# Side-chain swaps in a minibinder against a Phycisphaerales acyloxyacyl hydrolase

The starting design was a 76-residue helical minibinder modelled against an acyloxyacyl hydrolase from Phycisphaerales, possibly a single domain of it. All structures and binding effects below were predicted by computation, not measured.

Target: MPYSRTLLISLCLLAASMPAAAQGDAERVSLFSEISFDNEPETAKQASAEPYGSKDTRFYMLGTTLAPDFTGNVDASIHGQYTYFLIDDFEVGVEAAFWGFFQENNTVGLSSSLVMRYHFYQARRWSAFAELGIGVLIATDNVPDDGTNFNLMPRAGAGITYQLFEDRNTRLITGLRWHHISNARLAGEERNPARDAPGLYVGLLYEF

Starting design: DEELEELIEEFVKEAEKAEENGDVEELVKAFMKTFGEIARKAAEDDDDEDEFLDAMFRLQILFMIFVFRYLKQKSQ

Structure prediction before any mutation:
């Protein structure tokens, strides 16, 4: 059960950081002014992109995740997300992912997740965020090996984005998350074996 | 756990009010408040971590249902 405490501590740290960022409206207005492209060459005349994190903007992500556990198993994915900024700096979205599970019985699976990110810090070319998510996983065999082939996939983590090009809203995103897979005894199972691992992900964000 | 259930019920009431007002910022604030309260209780005393995980899952699903309703209403 020590992995559940780590998840709870991570959730508490995320919760503790959110109210402070919400209180920084005056500072955020100043930061928006600084991350505006006032110093960009005037020849970059695309239809005006709003500053990153602006309400009502939409992004897709293509990325990959690697999550080694402490016992020699590795879970890896390729994933795509669509996200939407509901309010400035807070986005929600959906993810689909294809997984390889390198464990005793190597297994593949598909997941679908709801995701949300709050960018508690914005600078000219980068941001820092906390994220939460919840998903379902269907796999060709059990994950973990002593578990089941249909599971829930909660997540909690933090990361950064970085604007790769001065005249585009293409961004690098990378983060660390607590990667968790368990059946939560949804079908009345007597046992709930779980996968717990730190996960590292990297991807590209593209406004559309 | 009655305390966790009460927190989720309070969230639903606040989310319904936000929906009536068309105020997505109020919805997000209600979510963050309830999430923080559940996380705090989990940090204080946690002999049954499955209950906290269940509450967090339910809260996230409920939040996304209200978000979807907001987006659907906004597109009409």
């Amino acid at each position: 059960m020590p992995y559940s405490r780590t998840l709870l501590i991570s959730l508490c740290l995320l919760a503790a950081s959110m109210p402070a960022a919400a209180q920084g409206d005056a500072e955020r207005v100043s930061l928006f002014s600084e991350i505006s492209f006032d110093n960009e060459p005037e020849t970059a005349k695309q239809a005006s992109a709003e500053p990153y994190g602006s309400k009502d903007t939409r992004f897709y992500m293509l990325g990959t995740t690697l999550a080694p556990d402490f016992t020699g198993n590795v879970d890896a994915s390729i994933h795509g997300q669509y996200t939407y900024f509901l309010i400035d700096d807070f986005e929600v979205g959906v993810e689909a992912a294809f997984w390889g599970f390198f464990q005793e019985n190597n297994t593949v699976g598909l997941s679908s997740s709801l995701v949300m990110r709050y960018h508690f810090y914005q600078a000219r070319r980068w941001s820092a965020f906390a994220e939460l998510g919840i998903g379902v996983l269907i796999a060709t065999d059990n994950v973990p090996d002593d578990g089941t082939n249909f599971n829930l996939m909660p997540r909690a983590g933090a990361g950064i984005t970085y604007q790769l090009f001065e005249d585009r809203n293409t961004r690098l995103i990378t983060g660390l998350r607590w990667h968790h897979i368990s059946n939560a005894r949804l079908a009345g199972e007597e046992r709930n074996p779980a996968r717990d691992a730190p996960g590292l992900y990297v991807g590209l964000l593209y406004e559309f | 756990d009655e305390e966790l259930e009460e927190l989720i019920e309070e969230f639903v009431k606040e989310a319904e009010k936000a929906e009536e007002n068309g105020d997505v910022e109020e919805l997000v604030k209600a979510f963050m408040k309830t999430f923080g309260e559940i996380a705090r209780k989990a940090a204080e005393d946690d002999d049954d971590e499955d209950e906290f995980l269940d509450a967090m899952f339910r809260l996230q699903i409920l939040f996304m249902i209200f978000v979807f309703r907001y987006l659907k209403q906004k597109s009409q």

The binder lay with its second and third helices against a largely hydrophobic face of the target's strands. From helix 2, Val24, Glu25, Val28, Phe31 and Phe35 covered target Leu86, Ile87, Phe90, Met116, Leu132 and the helical residue Ala15. Helix 3 ran from Phe57, on target Ile134, to Lys74, which formed a salt bridge with target Asp56 and a hydrogen bond with Tyr84. Each variant was compared with the parent sequence, meaning the best design up to that point.

(1) Binder valine 67, which rested on target Leu86 from helix 3, was changed to isoleucine. The result was a large predicted loss. No reliable binding pose emerged, suggesting that the site had little room for even one extra carbon.

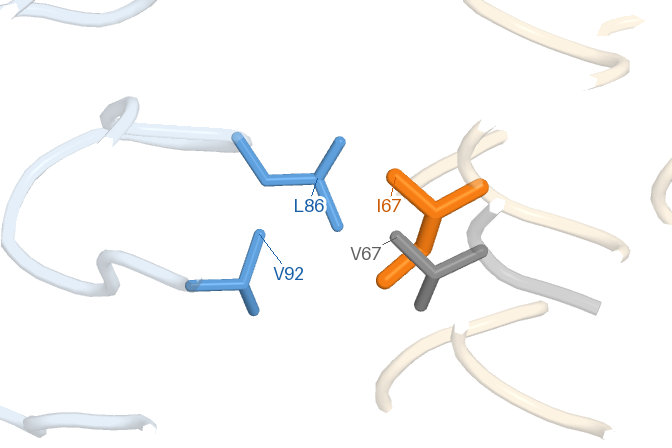
Valine 67 to isoleucine near target Leu86 and Val92, with the old side chain in gray, the new one in orange and target residues in blue. In every panel, a dashed line is a polar contact in that particular model; some don't hold up in repeat predictions, and the text doesn't count them.

(2) The same valine on target Leu86 was swapped for glutamate. This was expected to hurt binding badly, and the binder could not be placed with confidence. Glutamate is longer than valine, and its charge would probably be costly to bury against a leucine.

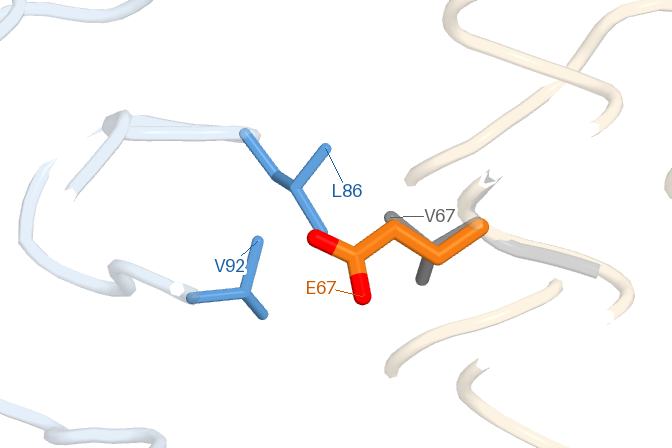
Valine 67 to glutamate, overlaid on the parent's pose, near target Leu86 and Val92.

(3) Farther along helix 3, leucine 71, which lay against target Tyr84, became aspartate. The swap was predicted to be strongly deleterious and left the pose uncertain. A short, charged side chain presumably could not replace leucine's nonpolar cover of the aromatic ring.

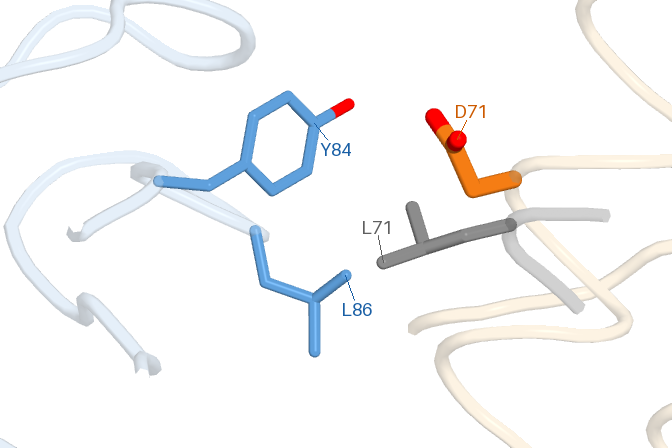
Leucine 71 to aspartate near target Tyr84 and Leu86.

(4) Binder phenylalanine 63, nestled among target Phe90, Val92 and Met116, was replaced by proline. A large predicted loss followed, with no dependable model of the complex. Proline removed the ring and lacks the backbone NH that a helix needs, so both packing and helix 3 itself may have suffered.

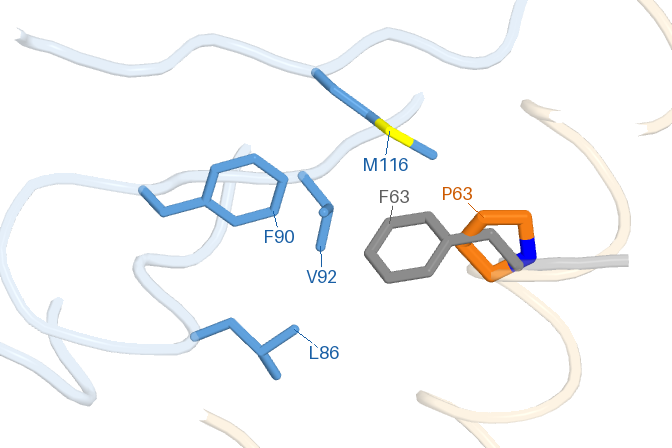
Phenylalanine 63 to proline near target Leu86, Phe90, Val92 and Met116.

(5) Methionine 32, on helix 2 and without a persistent target contact, was changed to histidine. This was expected to hurt. The histidine only grazed target Phe90, while binder Gln60 picked up target Gly133. A rigid, polar ring may have suited this nonpolar neighborhood less well than flexible methionine.

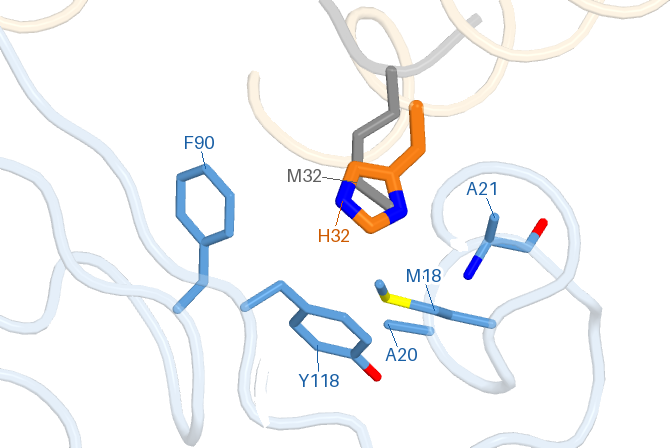
Methionine 32 to histidine near target Met18, Phe90 and Tyr118.

(6) Glutamate 49 of helix 3, which brushed target Ser4 and Arg5, was swapped for lysine. The charge reversal was predicted to be neutral. Lysine made no lasting contact, so the glutamate's proximity to the arginine had apparently contributed little.

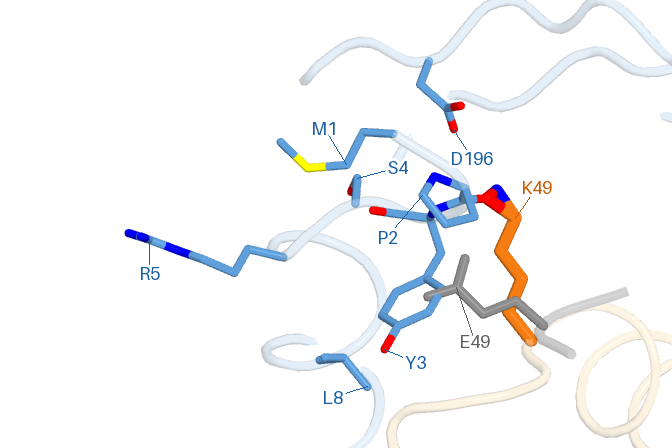
Glutamate 49 to lysine near target Ser4, Arg5 and Leu8.

(7) On helix 2, valine 28 sat against target Ile87 and Phe90 and was changed to isoleucine. The outcome was a predicted loss, and the binder's placement became doubtful. The added carbon may have crowded a closely fitted patch.

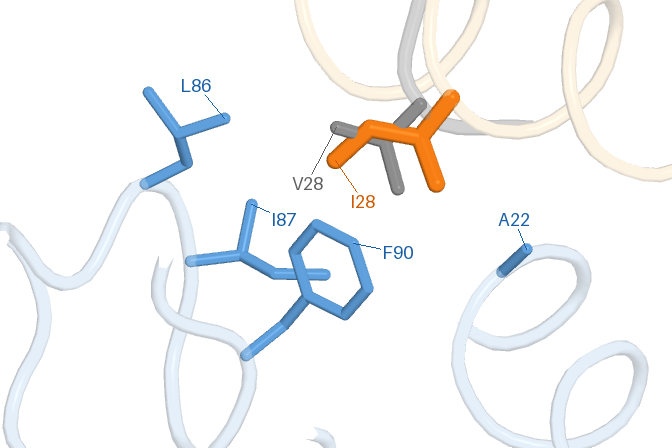
Valine 28 to isoleucine near target Leu86, Ile87 and Phe90.

(8) Binder valine 67, the neighbor of target Leu86, was next replaced by leucine. Binding was predicted to suffer severely, and no trustworthy pose was found. Isoleucine, glutamate and leucine differ in branching and charge but are all larger than valine, making size the simplest shared explanation.

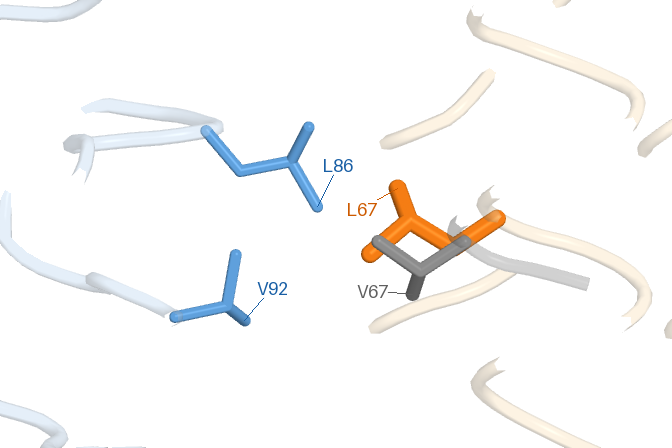
Valine 67 to leucine near target Leu86 and Val92.

(9) Leucine 71, in contact with target Tyr84, was swapped for its isomer isoleucine. This was predicted to be deleterious, though less so than aspartate. Isoleucine still reached Tyr84, but the pose shifted and binder Lys74 lost its hydrogen bond to that tyrosine. The position seemed to depend on leucine's shape as well as its hydrophobicity.

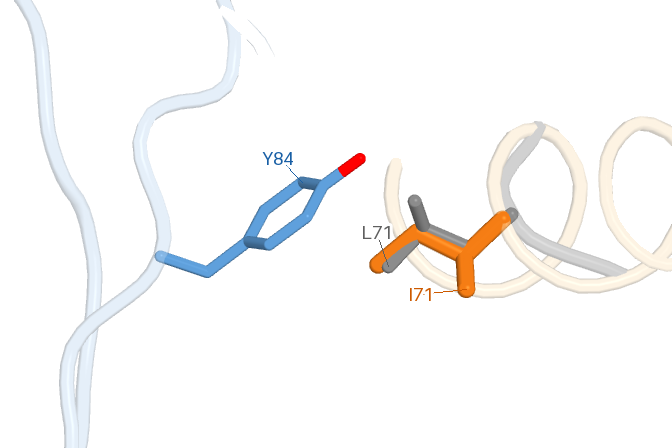
Leucine 71 to isoleucine near target Tyr84, with the parent binder overlaid on the new pose.

(10) Alanine 43, on helix 2 with no regular partner on the target, became glutamate. The swap was predicted to be beneficial, and this variant became the parent sequence. Glu43 and binder Ala42 now touched target Ile9, and binder Phe35 reached Cys12. Helix 2 may have settled closer to the target's N-terminal segment, although the contacts did not establish the cause of the gain.

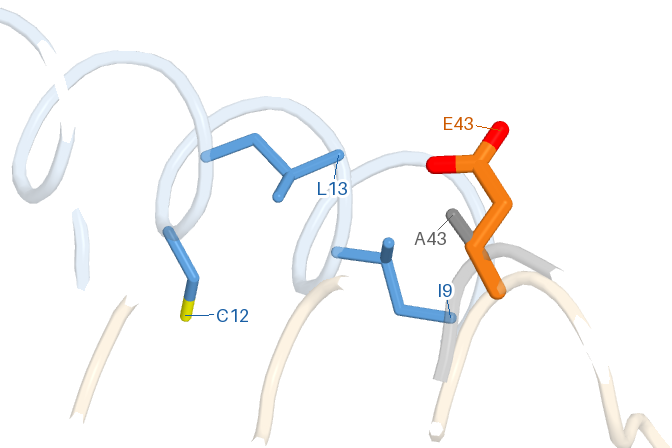
Alanine 43 to glutamate near target Ile9, Cys12 and Leu13.

(11) Lysine 17, on helix 1 and clear of the target, was changed to glutamate. Essentially no change in binding was predicted. The glutamate also stayed clear, as would fit a position outside the interface. Elsewhere, binder Glu49 gained a hydrogen bond to target Ser4, and binder Met32 lost a contact with target Pro19.

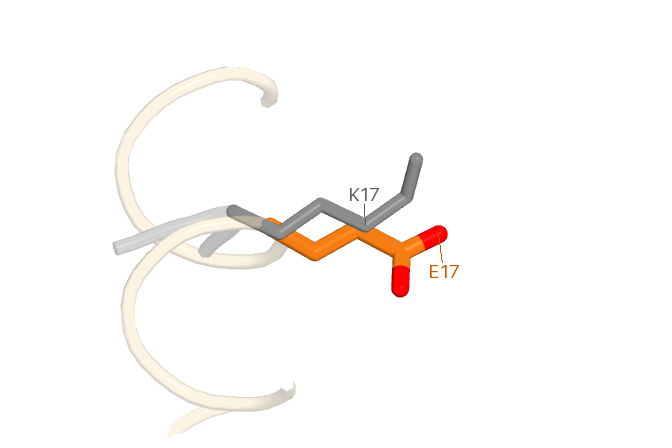
Lysine 17 to glutamate, with no target residue near enough to be drawn.

(12) Glutamine 60, which leaned on target Ile134 from helix 3, was replaced by phenylalanine. This was expected to hurt binding. The ring touched target Leu114, Gly133 and Ile134, and binder Phe52 reached target Cys12. The wider contact did not explain the loss, though the ring may have been too bulky to sit comfortably.

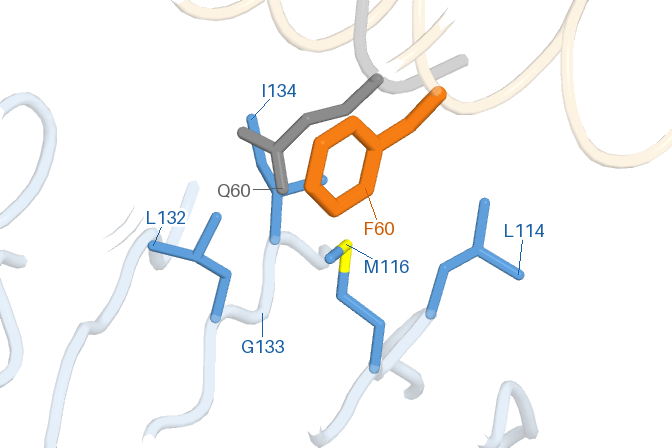
Glutamine 60 to phenylalanine near target Leu114, Gly133 and Ile134.

(13) Binder glutamate 43, lying against target Ile9, was swapped for glycine. The prediction was neutral, and the glutamate was retained. Glycine had no stable contact with the target, which argued that the side chain's contact with Ile9 was not the main source of the earlier gain.

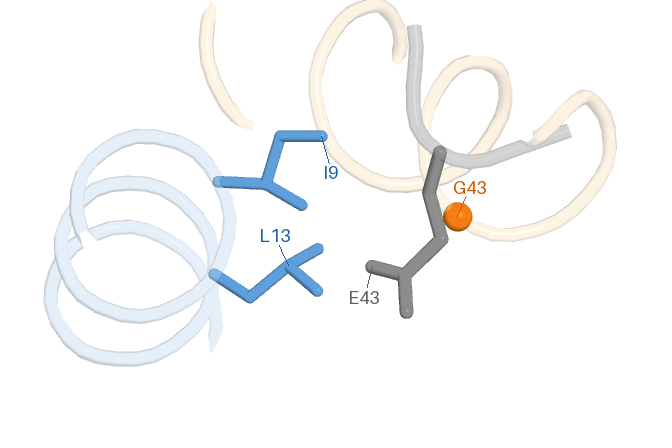
Glutamate 43 to glycine near target Ile9 and Leu13.

(14) The same glutamate on target Ile9 was changed to leucine. A predicted loss resulted. Leucine met both Ile9 and Leu13, and binder Gln60 reached target Met116, but binder Met32 came off target Phe90. Extra packing here may have drawn helix 2 away from a better fit, although that would not explain why glutamate and glycine both outdid alanine.

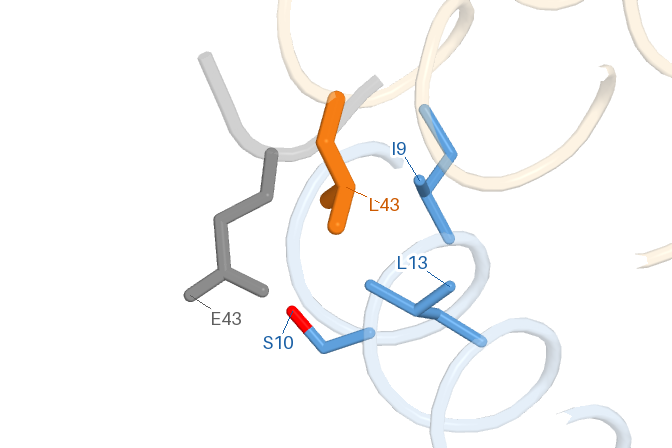
Glutamate 43 to leucine near target Ile9, Ser10 and Leu13.

(15) Phenylalanine 57 of helix 3, which spanned target Ile134, Leu152 and Pro154, became leucine. The swap was predicted to be deleterious. Leucine kept only Ile134, so the reach of the aromatic ring was probably needed to cover this patch.

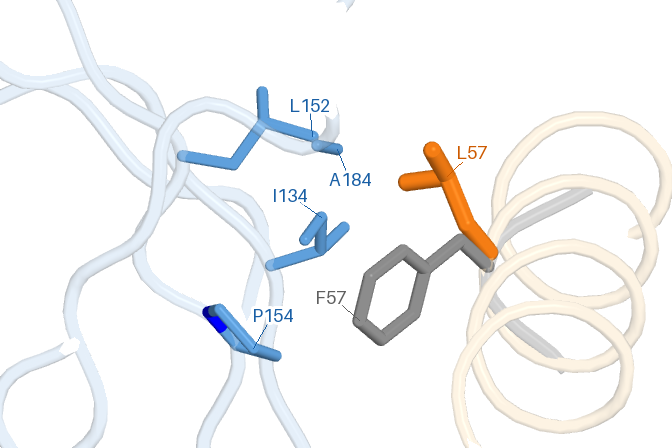
Phenylalanine 57 to leucine near target Ile134, Leu152 and Pro154.

(16) Binder aspartate 50, in glancing contact with Arg185 on a target loop, was swapped for asparagine. This was expected to hurt. Asparagine lay against the arginine, but binder Met32 lost target Pro19 and binder Glu49 lost target Arg5. Removing a negative charge near Arg185 plausibly weakened an electrostatic attraction.

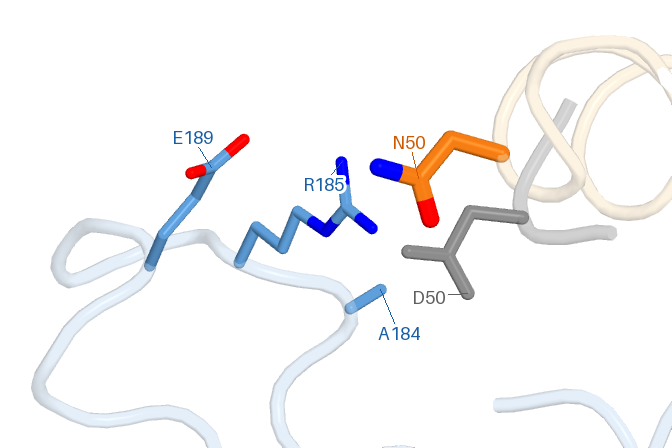
Aspartate 50 to asparagine near target Ala184, Arg185 and Glu189.

(17) Methionine 32, which in the current parent sequence rested on target Pro19 and Phe90, was again changed to histidine. This time the predicted loss was large. Histidine merely skimmed Phe90 and missed Pro19. The same swap probably cost more than in variant 5 because the methionine now had hydrophobic contacts to lose.

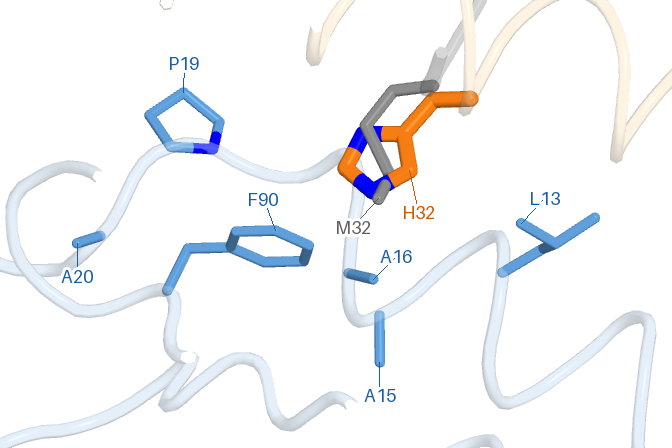
Methionine 32 to histidine near target Ala15, Pro19 and Phe90.

(18) Methionine 64, on helix 3 and against target Val92, Leu114 and Met116, was replaced by phenylalanine. The outcome was a large predicted gain, and the swap was kept. The ring held those partners and added Val115. The pose shifted, with binder Met32 leaving target Pro19 and Glu43 leaving target Ile9. A broad, rigid ring probably filled this hydrophobic stretch of strand surface better than methionine had.

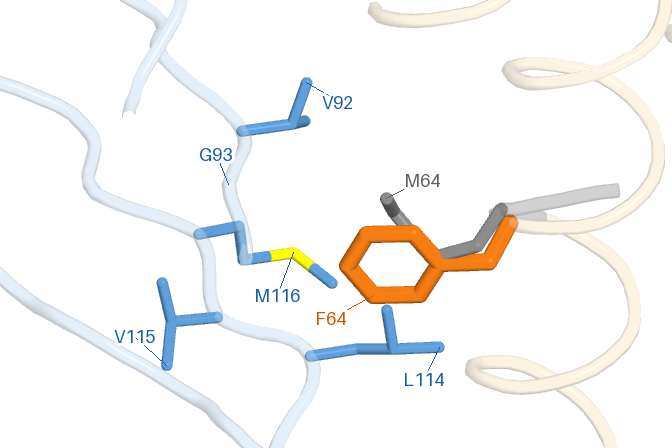
Methionine 64 to phenylalanine near target Val92, Leu114, Val115 and Met116.

Variant 18 was the best design overall, carrying alanine 43 to glutamate and methionine 64 to phenylalanine. Its interface was modelled with confidence, and it was predicted to bind far better than the starting design.

Final design: DEELEELIEEFVKEAEKAEENGDVEELVKAFMKTFGEIARKAEEDDDDEDEFLDAMFRLQILFFIFVFRYLKQKSQ

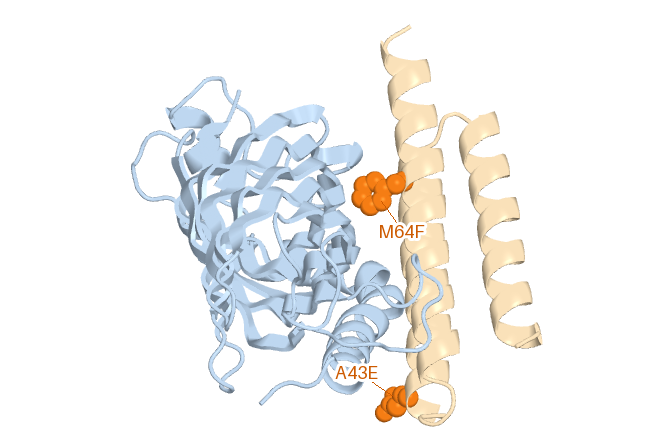
The final complex, with the target in pale blue, the binder in pale orange and side chains that differ from the start as orange spheres.

The predictions favored a binder that covered the target's hydrophobic strands with closely matched nonpolar side chains. Aromatic rings suited binder position 64 over target Val92 and Leu114 to Met116, position 63 beside Phe90, and position 57 at Ile134. Small valines were preferred at 67, against target Leu86, and at 28, against Ile87 and Phe90. Methionine 32 was favored over histidine near target Phe90, and leucine 71 suited target Tyr84, beside the salt bridge from binder Lys74 to target Asp56. At the edges, the predictions favored aspartate 50 near target Arg185 and glutamate or glycine at 43, and tolerated charge reversal at 17 and 49.

They disfavored enlarging either valine, placing charge at 67 or 71, putting proline at 63 and shrinking the ring at 57. Added hydrophobic bulk at 43 or 60 was also predicted to hurt despite touching more of the target, so fit appeared to matter more than the extent of contact.